# Fitting a nanobody to a DUF86 domain-containing protein

A surface that mixes hydrophobic and polar groups poses a double problem: a binder must cover the greasy atoms while replacing the water it strips from the polar ones. The target, a DUF86 domain-containing protein, presented such a site, with proline, leucine and methionine lying among amides and charges on its helices and an adjoining loop.

Target sequence: MRNDRIFIEHILISISAIESFIKDVDKNHFLKNRMIQSAIIREIEIIGEAAKNISKETRNKNRHIPWKQITGMRDQLIHHYFGVDLQLVWNTIVKAISPLKKQIENLRKELS

Starting nanobody: EVQLVESGGGLVQAGGSLRLSCVASGITIDEHSMAWYRQPPGNERDWVATILGFFIEYADSVKGRFTVSRDNAKNTLYLQMNSLEPEDTATYYCWDTNDRIWGQGTLVTVSS

Predicted structure:
């Protein structure tokens, strides 16, 4: 439980990194830029790993956050033999990252 | 200013179906984490489902019977409820988790 704050901070740092990486980047640029793709995928992995380490108690108290989807996000985006689903990665960062950030910021405030 | 208006509640026989609607104004619903909650008579509000980007998560008690969807053109969130049971009797609320705004609720009564 006390370690939850550390992992919450890791999630927020990685979200901020993703936001920085896509500043002034559109979908076509993202799809053609392997460096941005790799950077975002790494941050998504960090988010998923940090979420796994948040206590079950905290996750159960905050069911409005889709913990199962967040912790499984890497496996949904990366296929062992087929590589990365770049469309799904892009859709995830443009549709989900900002609302997720707000959810995690609210959680941080509640654990203070 | 954010406003959420639920509708579609009513009396239904066990085994029946209803579709609830939540019309939003002051936000674009696909940019927010949205949720359905329900409050059975004399009980606390219970989480039902969350939609965040493409991630959808359901409470175990409704999984397989309830479906969340959005119509972005109408700025409307839906809850399709199938195979209703008397224990599903509750006031159902739409929740904008990002702004922490509740709708007024719509009553669903499931009779045996």
């Amino acid at each position: 439980m006390r370690n939850d704050r550390i992992f919450i901070e890791h999630i927020l740092i990685s979200i901020s990194a993703i936001e920085s990486f896509i500043k002034d980047v559109d979908k076509n640029h993202f799809l053609k830029n392997r460096m941005i793709q790799s950077a975002i995928i790494r941050e998504i992995e960090i988010i998923g790993e940090a979420a796994k380490n948040i206590s079950k108690e905290t996750r159960n108290k905050n069911r409005h956050i889709p913990w199962k989807q967040i912790t499984g996000m890497r496996d949904q985006l990366i296929h062992h033999y087929f590589g990365v689903d770049l469309q799904l990665v892009w859709n995830t960062i443009v549709k989900a990252i900002s609302p997720l950030k707000k959810q995690i910021e609210n959680l941080r405030k509640e654990l203070s | 200013e954010v406003q959420l208006v639920e509708s579609g509640g009513g009396l239904v026989q066990a085994g029946g179906s209803l579709r609830l609607s939540c019309v939003a104004s002051g936000i674009t619903i696909d940019e927010h984490s949205m949720a359905w909650y329900r409050q059975p008579p004399g009980n606390e509000r219970d989480w039902v489902a969350t939609i965040l980007g493409f991630f959808i998560e359901y409470a175990d008690s409704v999984k397989g019977r309830f479906t969340v969807s959005r119509d972005n053109a109408k700025n409307t969130l839906y809850l399709q409820m199938n195979s209703l049971e008397p224990e599903d009797t509750a006031t159902y609320y739409c929740w904008d988790t990002n702004d922490r705004i509740w709708g007024q609720g719509t009553l669903v009564t499931v009779s045996s």

All structures and binding outcomes here were computed, not measured, with each verdict drawn from a predicted interface. Residues are numbered sequentially along each chain, not by an antibody scheme. Each mutant was made from the best design so far and compared with it. All substitutions were in the binder, whose recognition loops are CDR1, CDR2 and CDR3.

## 1. Asp30Gln

Asp30Gln, in CDR1, scored below the starting design and was dropped. The aspartate had formed a salt bridge with target Lys95, which neutral glutamine cannot do. Losing the charge was a plausible cause, although the mutant could not be placed reliably on the target.

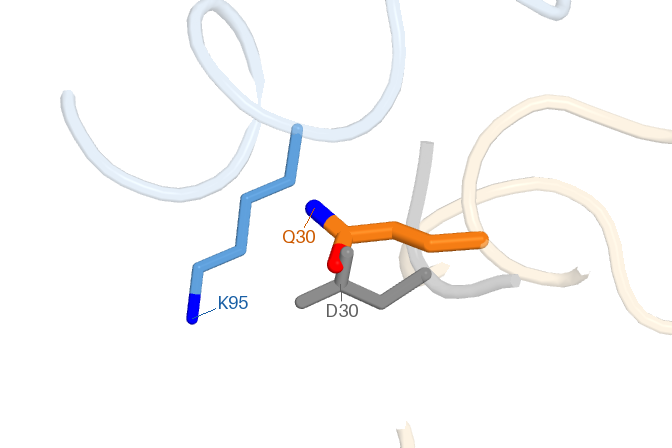
Asp30Gln beside target Lys95, with the old side chain gray, the new one orange and the target blue. Dashes in these pictures mark polar contacts in a single prediction; a bond that most other predictions lack is treated as absent in the text.

## 2. Thr50Ser

Thr50Ser, in CDR2, was expected to reduce affinity and was set aside. Threonine had rested against target His64 and hydrogen-bonded to its backbone. Serine retains the hydroxyl, so the missing methyl group may have mattered, but no dependable model of the complex emerged.

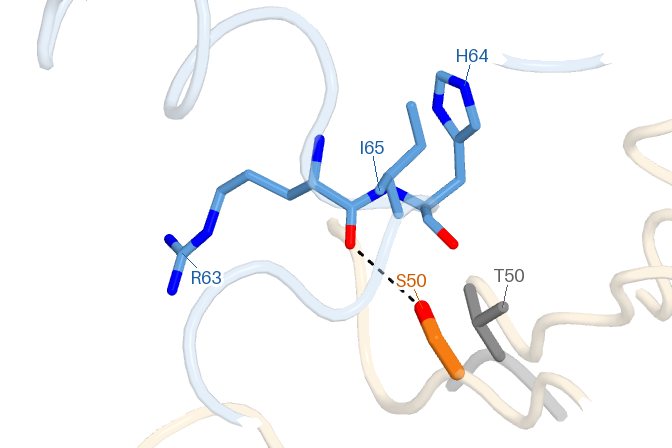
Thr50Ser with target Arg63, His64 and Ile65.

## 3. Leu52Met

Leu52Met, in CDR2, scored above the starting design and was carried forward. Leucine had touched target Pro66, Ala96, Pro99 and Leu100. Methionine kept all but Ala96, which binder Phe55 picked up, while binder Asp30 settled against target Lys95. In this setting, the flexible, unbranched chain may have let its neighbours fit more closely.

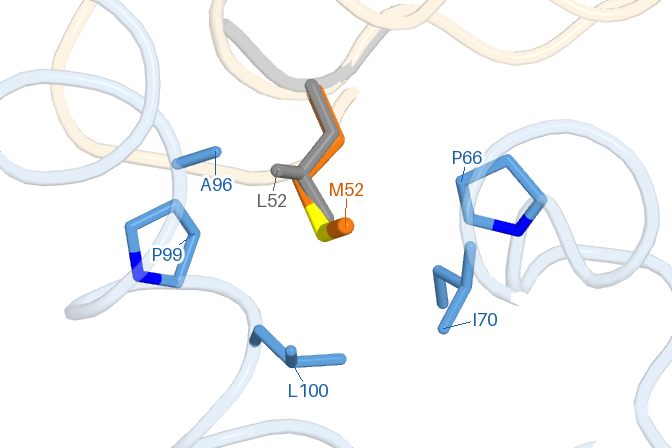
Leu52Met among target Pro66, Ala96, Pro99 and Leu100.

## 4. Glu57Asn

Glu57Asn, in CDR2, made binding far less likely by the model and was rejected. Glutamate had lain against target Pro66 and Lys68 and hydrogen-bonded to the target backbone at Trp67 and Lys68. The shorter, neutral asparagine probably could not reproduce these bonds, though its placement remained uncertain.

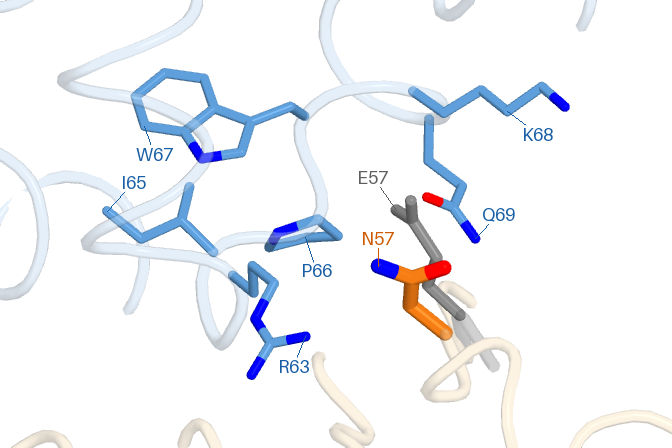
Glu57Asn near target Pro66, Trp67, Lys68 and Gln69.

## 5. Asn98Lys+Arg100Ile

The CDR3 mutant Asn98Lys+Arg100Ile scored far below the best design so far and was discarded. Binder Asn98 had touched target Lys102 and hydrogen-bonded to target Gln103, while binder Arg100 had formed a salt bridge with target Glu110. With both changed and no trustworthy complex, the loss could not be apportioned.

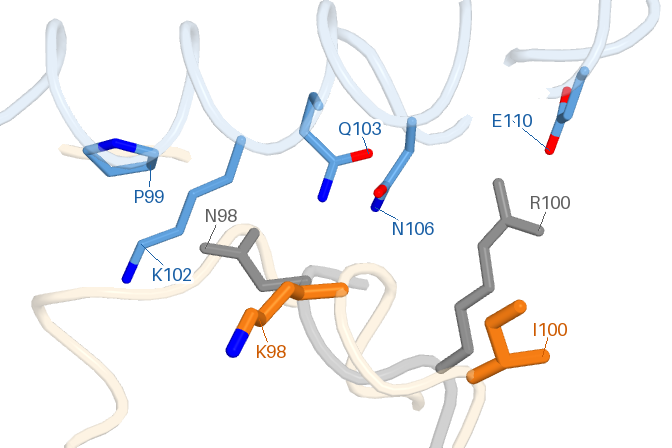
Asn98Lys+Arg100Ile facing target Lys102, Gln103, Asn106 and Glu110.

## 6. Phe55Trp

Phe55Trp, in CDR2, was expected to enhance affinity and was kept alongside Met52. Like phenylalanine, tryptophan covered target Gln69, Ile70, Met73, Thr92 and Ala96, but it left target Pro66 and gained a hydrogen bond to target Gln76. The broader ring, with its NH donor, apparently suited this partly hydrophobic patch, even though binder Asp30 and Phe54 lost their packing against target Lys95.

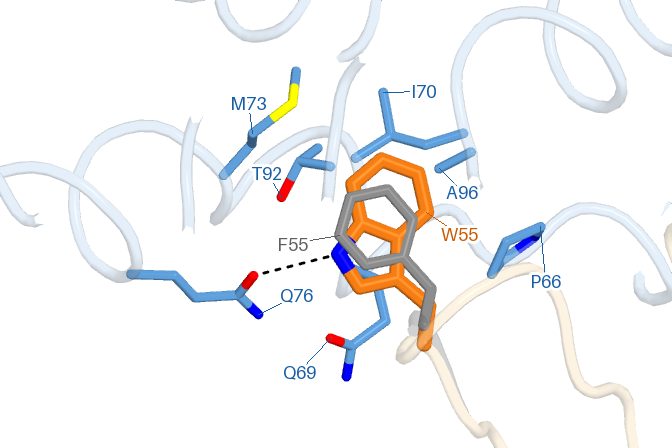
Phe55Trp with target Gln69, Ile70, Met73, Gln76, Thr92 and Ala96.

## 7. Glu31Lys

Glu31Lys, in CDR1, left predicted binding about the same and was not adopted. Both side chains only grazed target Pro99. Tolerance of a full charge reversal suggested that this position lay at the margin of the interface.

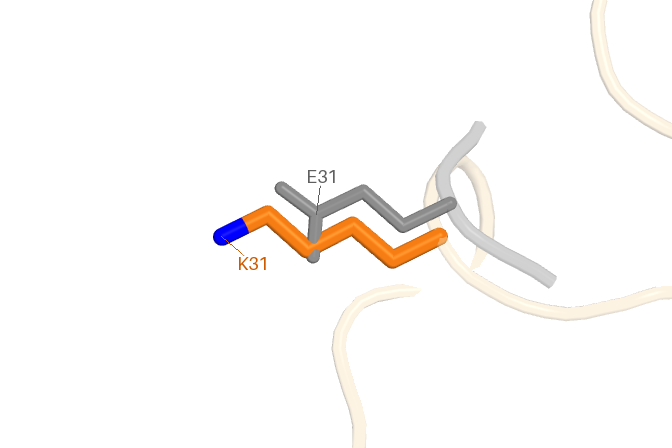
Glu31Lys, with no target residue near enough to be drawn.

## 8. His32Val

His32Val, in CDR1, scored above the best design so far and joined Met52 and Trp55. Valine, like histidine, merely brushed target Pro99, so its own contacts did not explain the gain. A salt bridge appeared elsewhere, between binder framework Asp46 and target Arg63, but its connection to the substitution was unclear.

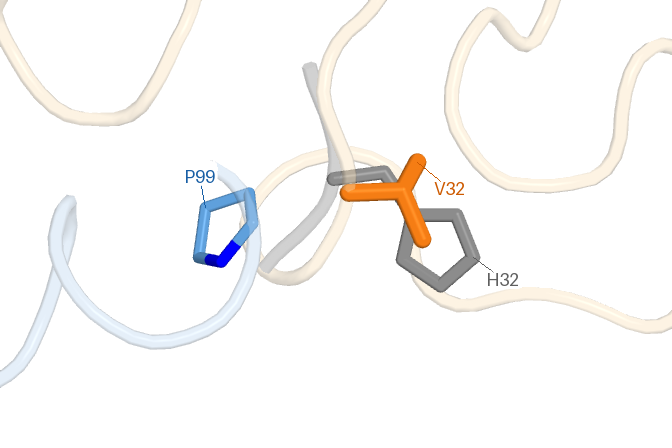
His32Val near target Pro99.

## 9. Asn98Lys

Asn98Lys alone was expected to reduce affinity greatly and was dropped. Asparagine had touched target Pro99 and Lys102 and hydrogen-bonded to target Gln103; lysine kept only the Lys102 contact. Trading a hydrogen bond for neighbouring positive charges was a likely cause. This substitution might have sufficed to spoil mutant 5, leaving the effect of Arg100Ile unknown.

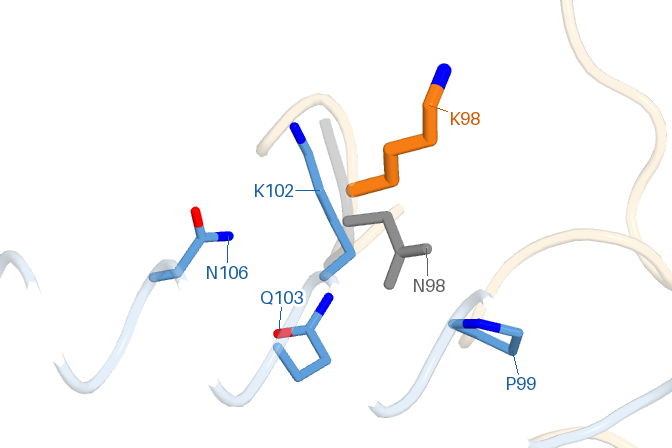
Asn98Lys with target Pro99, Lys102, Gln103 and Asn106.

## 10. Ser33Ala+Phe54Asp

Ser33Ala+Phe54Asp scored about level with the best design so far and was not retained. In CDR1, alanine leaned on target Gln103, which serine had scarcely reached. In CDR2, phenylalanine had touched target Asn91 and Lys95, whereas aspartate kept only Lys95 and formed a salt bridge with it. Binder Asp30 lost its own bridge to that lysine, and binder Asp46 its bridge to target Arg63, so gains and losses may have cancelled.

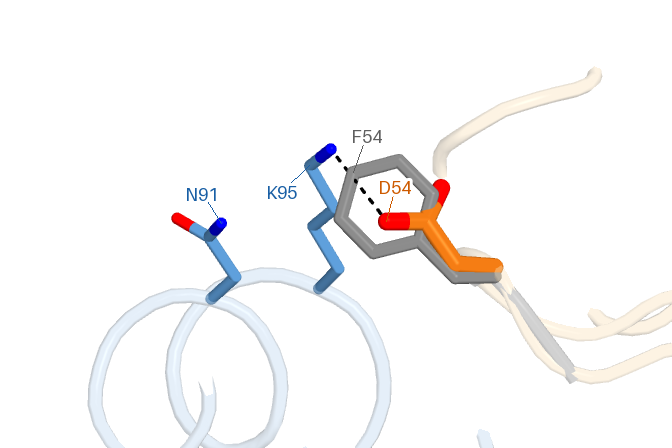
Phe54Asp beside target Asn91 and Lys95.

## 11. Met52Leu+Phe54Asp

Met52Leu+Phe54Asp was more likely to bind, by the model, and both substitutions went forward with Val32 and Trp55. The restored leucine kept methionine's contacts and added target Ala96 and Gln103. Binder Asp54 again took over the salt bridge to target Lys95 from binder Asp30.

Hydrogen bonds shifted too. Binder Ser33 gained one to target Gln103, the backbone of binder Thr97 switched from Gln103 to target Asn106, and binder Asn98 switched from Gln103 to the backbone of target Pro99. Since methionine had earlier scored above leucine, the preference at position 52 seemed to depend on its surroundings, and neither substitution could be credited alone.

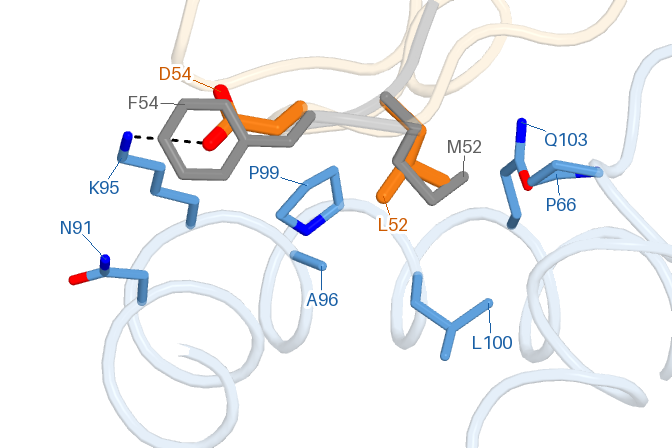
Met52Leu+Phe54Asp with target Pro66, Lys95, Ala96, Pro99, Leu100 and Gln103.

## 12. Thr97Ile

Thr97Ile, in CDR3, scored far below the best design so far and was rejected. Threonine had touched target His64, hydrogen-bonded to target Gln103 and bonded through its backbone to target Asn106. Isoleucine touched His64 and Gln103 but made neither bond. Both side chains are beta-branched, which pointed to the lost hydroxyl or the added bulk.

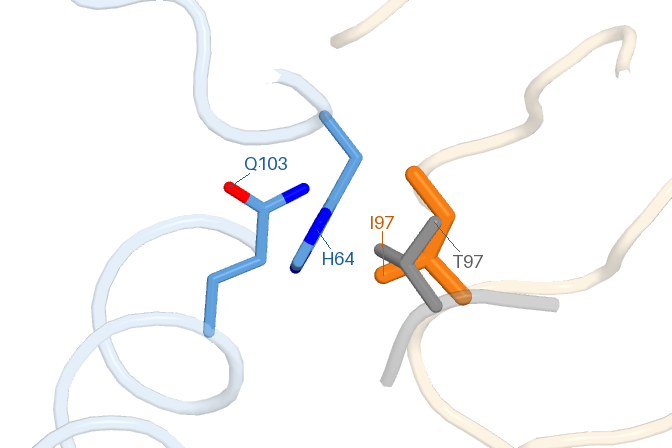
Thr97Ile with target His64 and Gln103.

## 13. Ser33Gln

Ser33Gln was expected to reduce affinity sharply and was set aside. Glutamine still touched target Gln103 but exchanged serine's hydrogen bond to it for one to the backbone of target His64. Binder Thr97 and Asn98 reverted to bonding with Gln103, giving up their respective bonds to target Asn106 and Pro99. The longer side chain apparently disturbed a shared polar network.

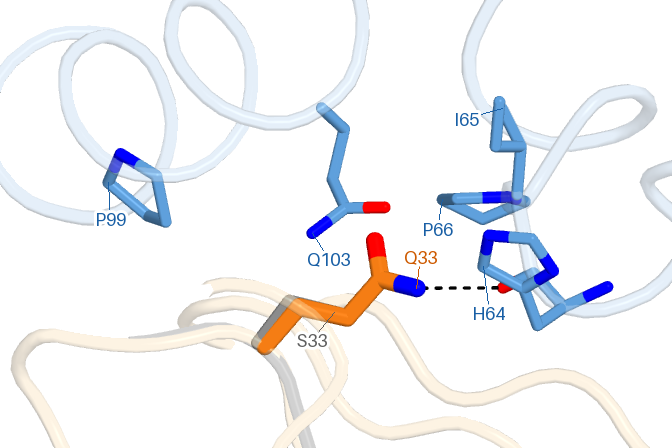
Ser33Gln among target His64, Pro66, Pro99 and Gln103.

## 14. Leu52Gln+Asp54Gln

Leu52Gln+Asp54Gln was about as likely to bind, by the model, and was not adopted. Binder Gln52 kept target Pro66 and Pro99, lost target Leu100, and hydrogen-bonded to the target's Gln103 and Ala96 backbone. Binder Gln54 left target Lys95 to touch target Leu88 and bond with target Thr92, while binder Asp30 recovered the salt bridge to the lysine. New polar contacts plausibly offset the lost packing.

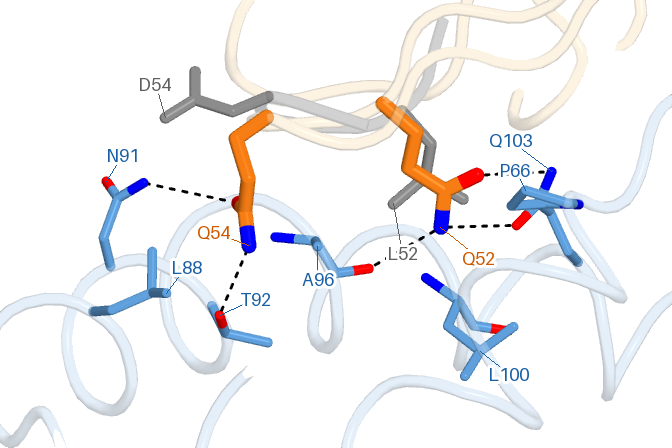
Leu52Gln+Asp54Gln with target Pro66, Leu88, Thr92, Ala96 and Gln103.

## 15. Trp55Tyr

Trp55Tyr scored far below the best design so far, so tryptophan stayed. Tyrosine held target Gln69, Met73 and Thr92 but lost target Ile70 and Ala96. Phenylalanine had reached both, so ring size alone seemed an incomplete explanation; the hydroxyl may also have been awkward to accommodate.

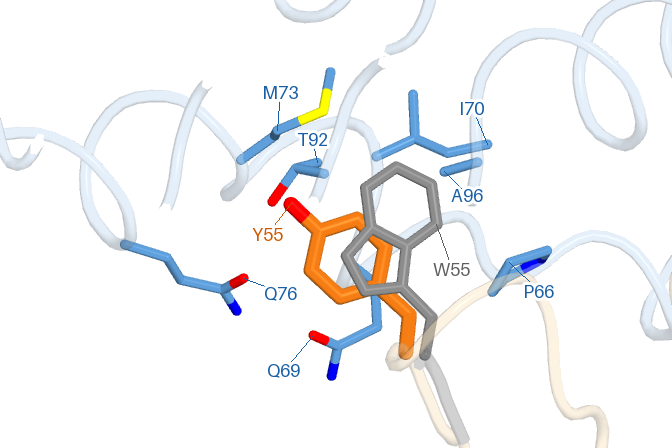
Trp55Tyr facing target Gln69, Ile70, Met73, Thr92 and Ala96.

## 16. Glu57Ser+Asn98Gly

Glu57Ser+Asn98Gly was expected to reduce affinity greatly and was discarded. Serine lost glutamate's hydrogen bonds to the target backbone at Lys68 and Gln69 and hardly reached the surface. Glycine preserved the backbone bond to target Asn106 but lost asparagine's contacts with target Pro99 and Lys102. Either truncation, or both, could have been responsible.

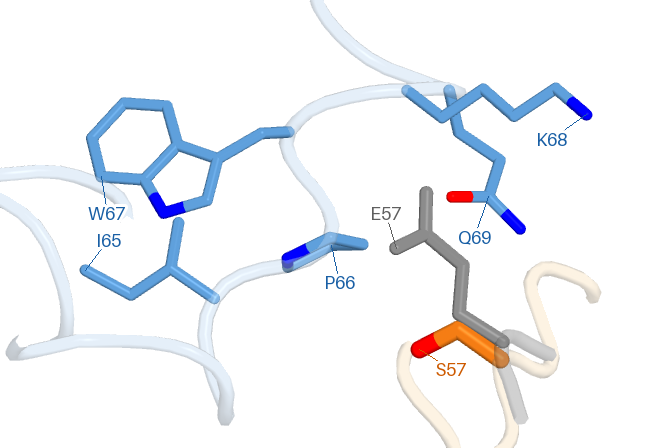
Glu57Ser near target Pro66, Trp67, Lys68 and Gln69.

## 17. Thr97Gln

Thr97Gln made binding far less likely by the model, and threonine was retained. No reliable complex showed what became of the contacts with target His64, Gln103 and Asn106. Since polar glutamine and nonpolar isoleucine both fared badly, this position probably had little room for a larger side chain.

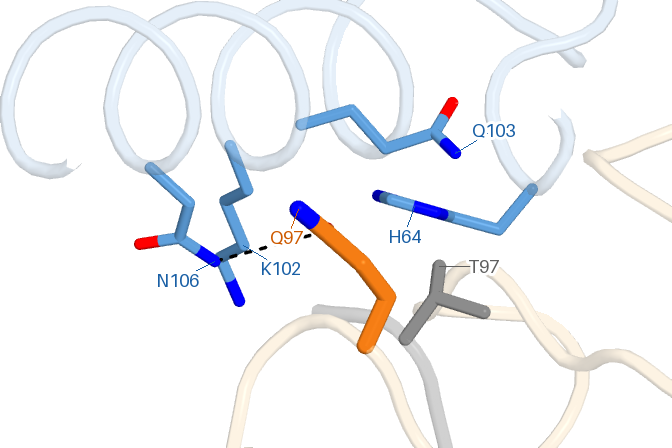
Thr97Gln with target His64, Lys102, Gln103 and Asn106.

## The resulting design and the target's preferences

The best design overall was mutant 11, which scored far above the starting nanobody and had a confidently predicted interface. Its net change was His32Val+Phe54Asp+Phe55Trp, position 52 having returned to leucine.

Final sequence: EVQLVESGGGLVQAGGSLRLSCVASGITIDEVSMAWYRQPPGNERDWVATILGDWIEYADSVKGRFTVSRDNAKNTLYLQMNSLEPEDTATYYCWDTNDRIWGQGTLVTVSS

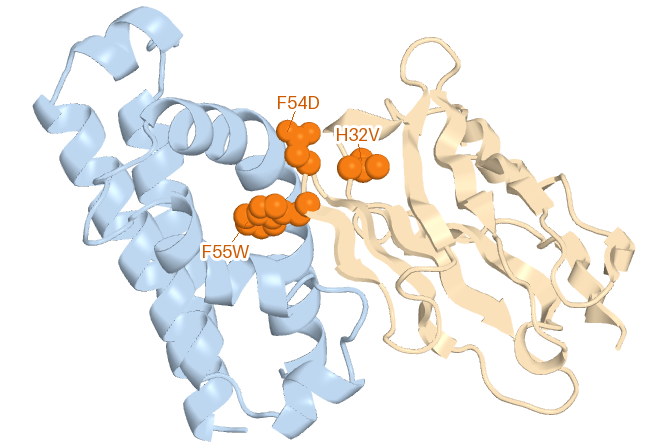
The final complex, with the target pale blue, the binder pale orange and the side chains that differ from the start as orange spheres.

The predictions favored an interface carried mainly by CDR2 and CDR3. In CDR2, they preferred tryptophan at 55 over the patch around target Ile70 and Met73, glutamate at 57 to reach the target backbone, and threonine at 50 against target His64. Binder position 52 accepted leucine, methionine or, alongside Gln54, glutamine. Every retained design offered target Lys95 an aspartate, at binder position 30 or 54.

Around target Gln103, the predictions favored compact polar side chains: binder Ser33, Thr97 and Asn98. Binder Arg100 paired with target Glu110 but was never tested alone, and binder Val32 helped for unclear reasons. The changes to avoid, by the model, were larger side chains at 33 or 97, lysine at 98, tyrosine at 55, and shorter side chains at 50 or 57.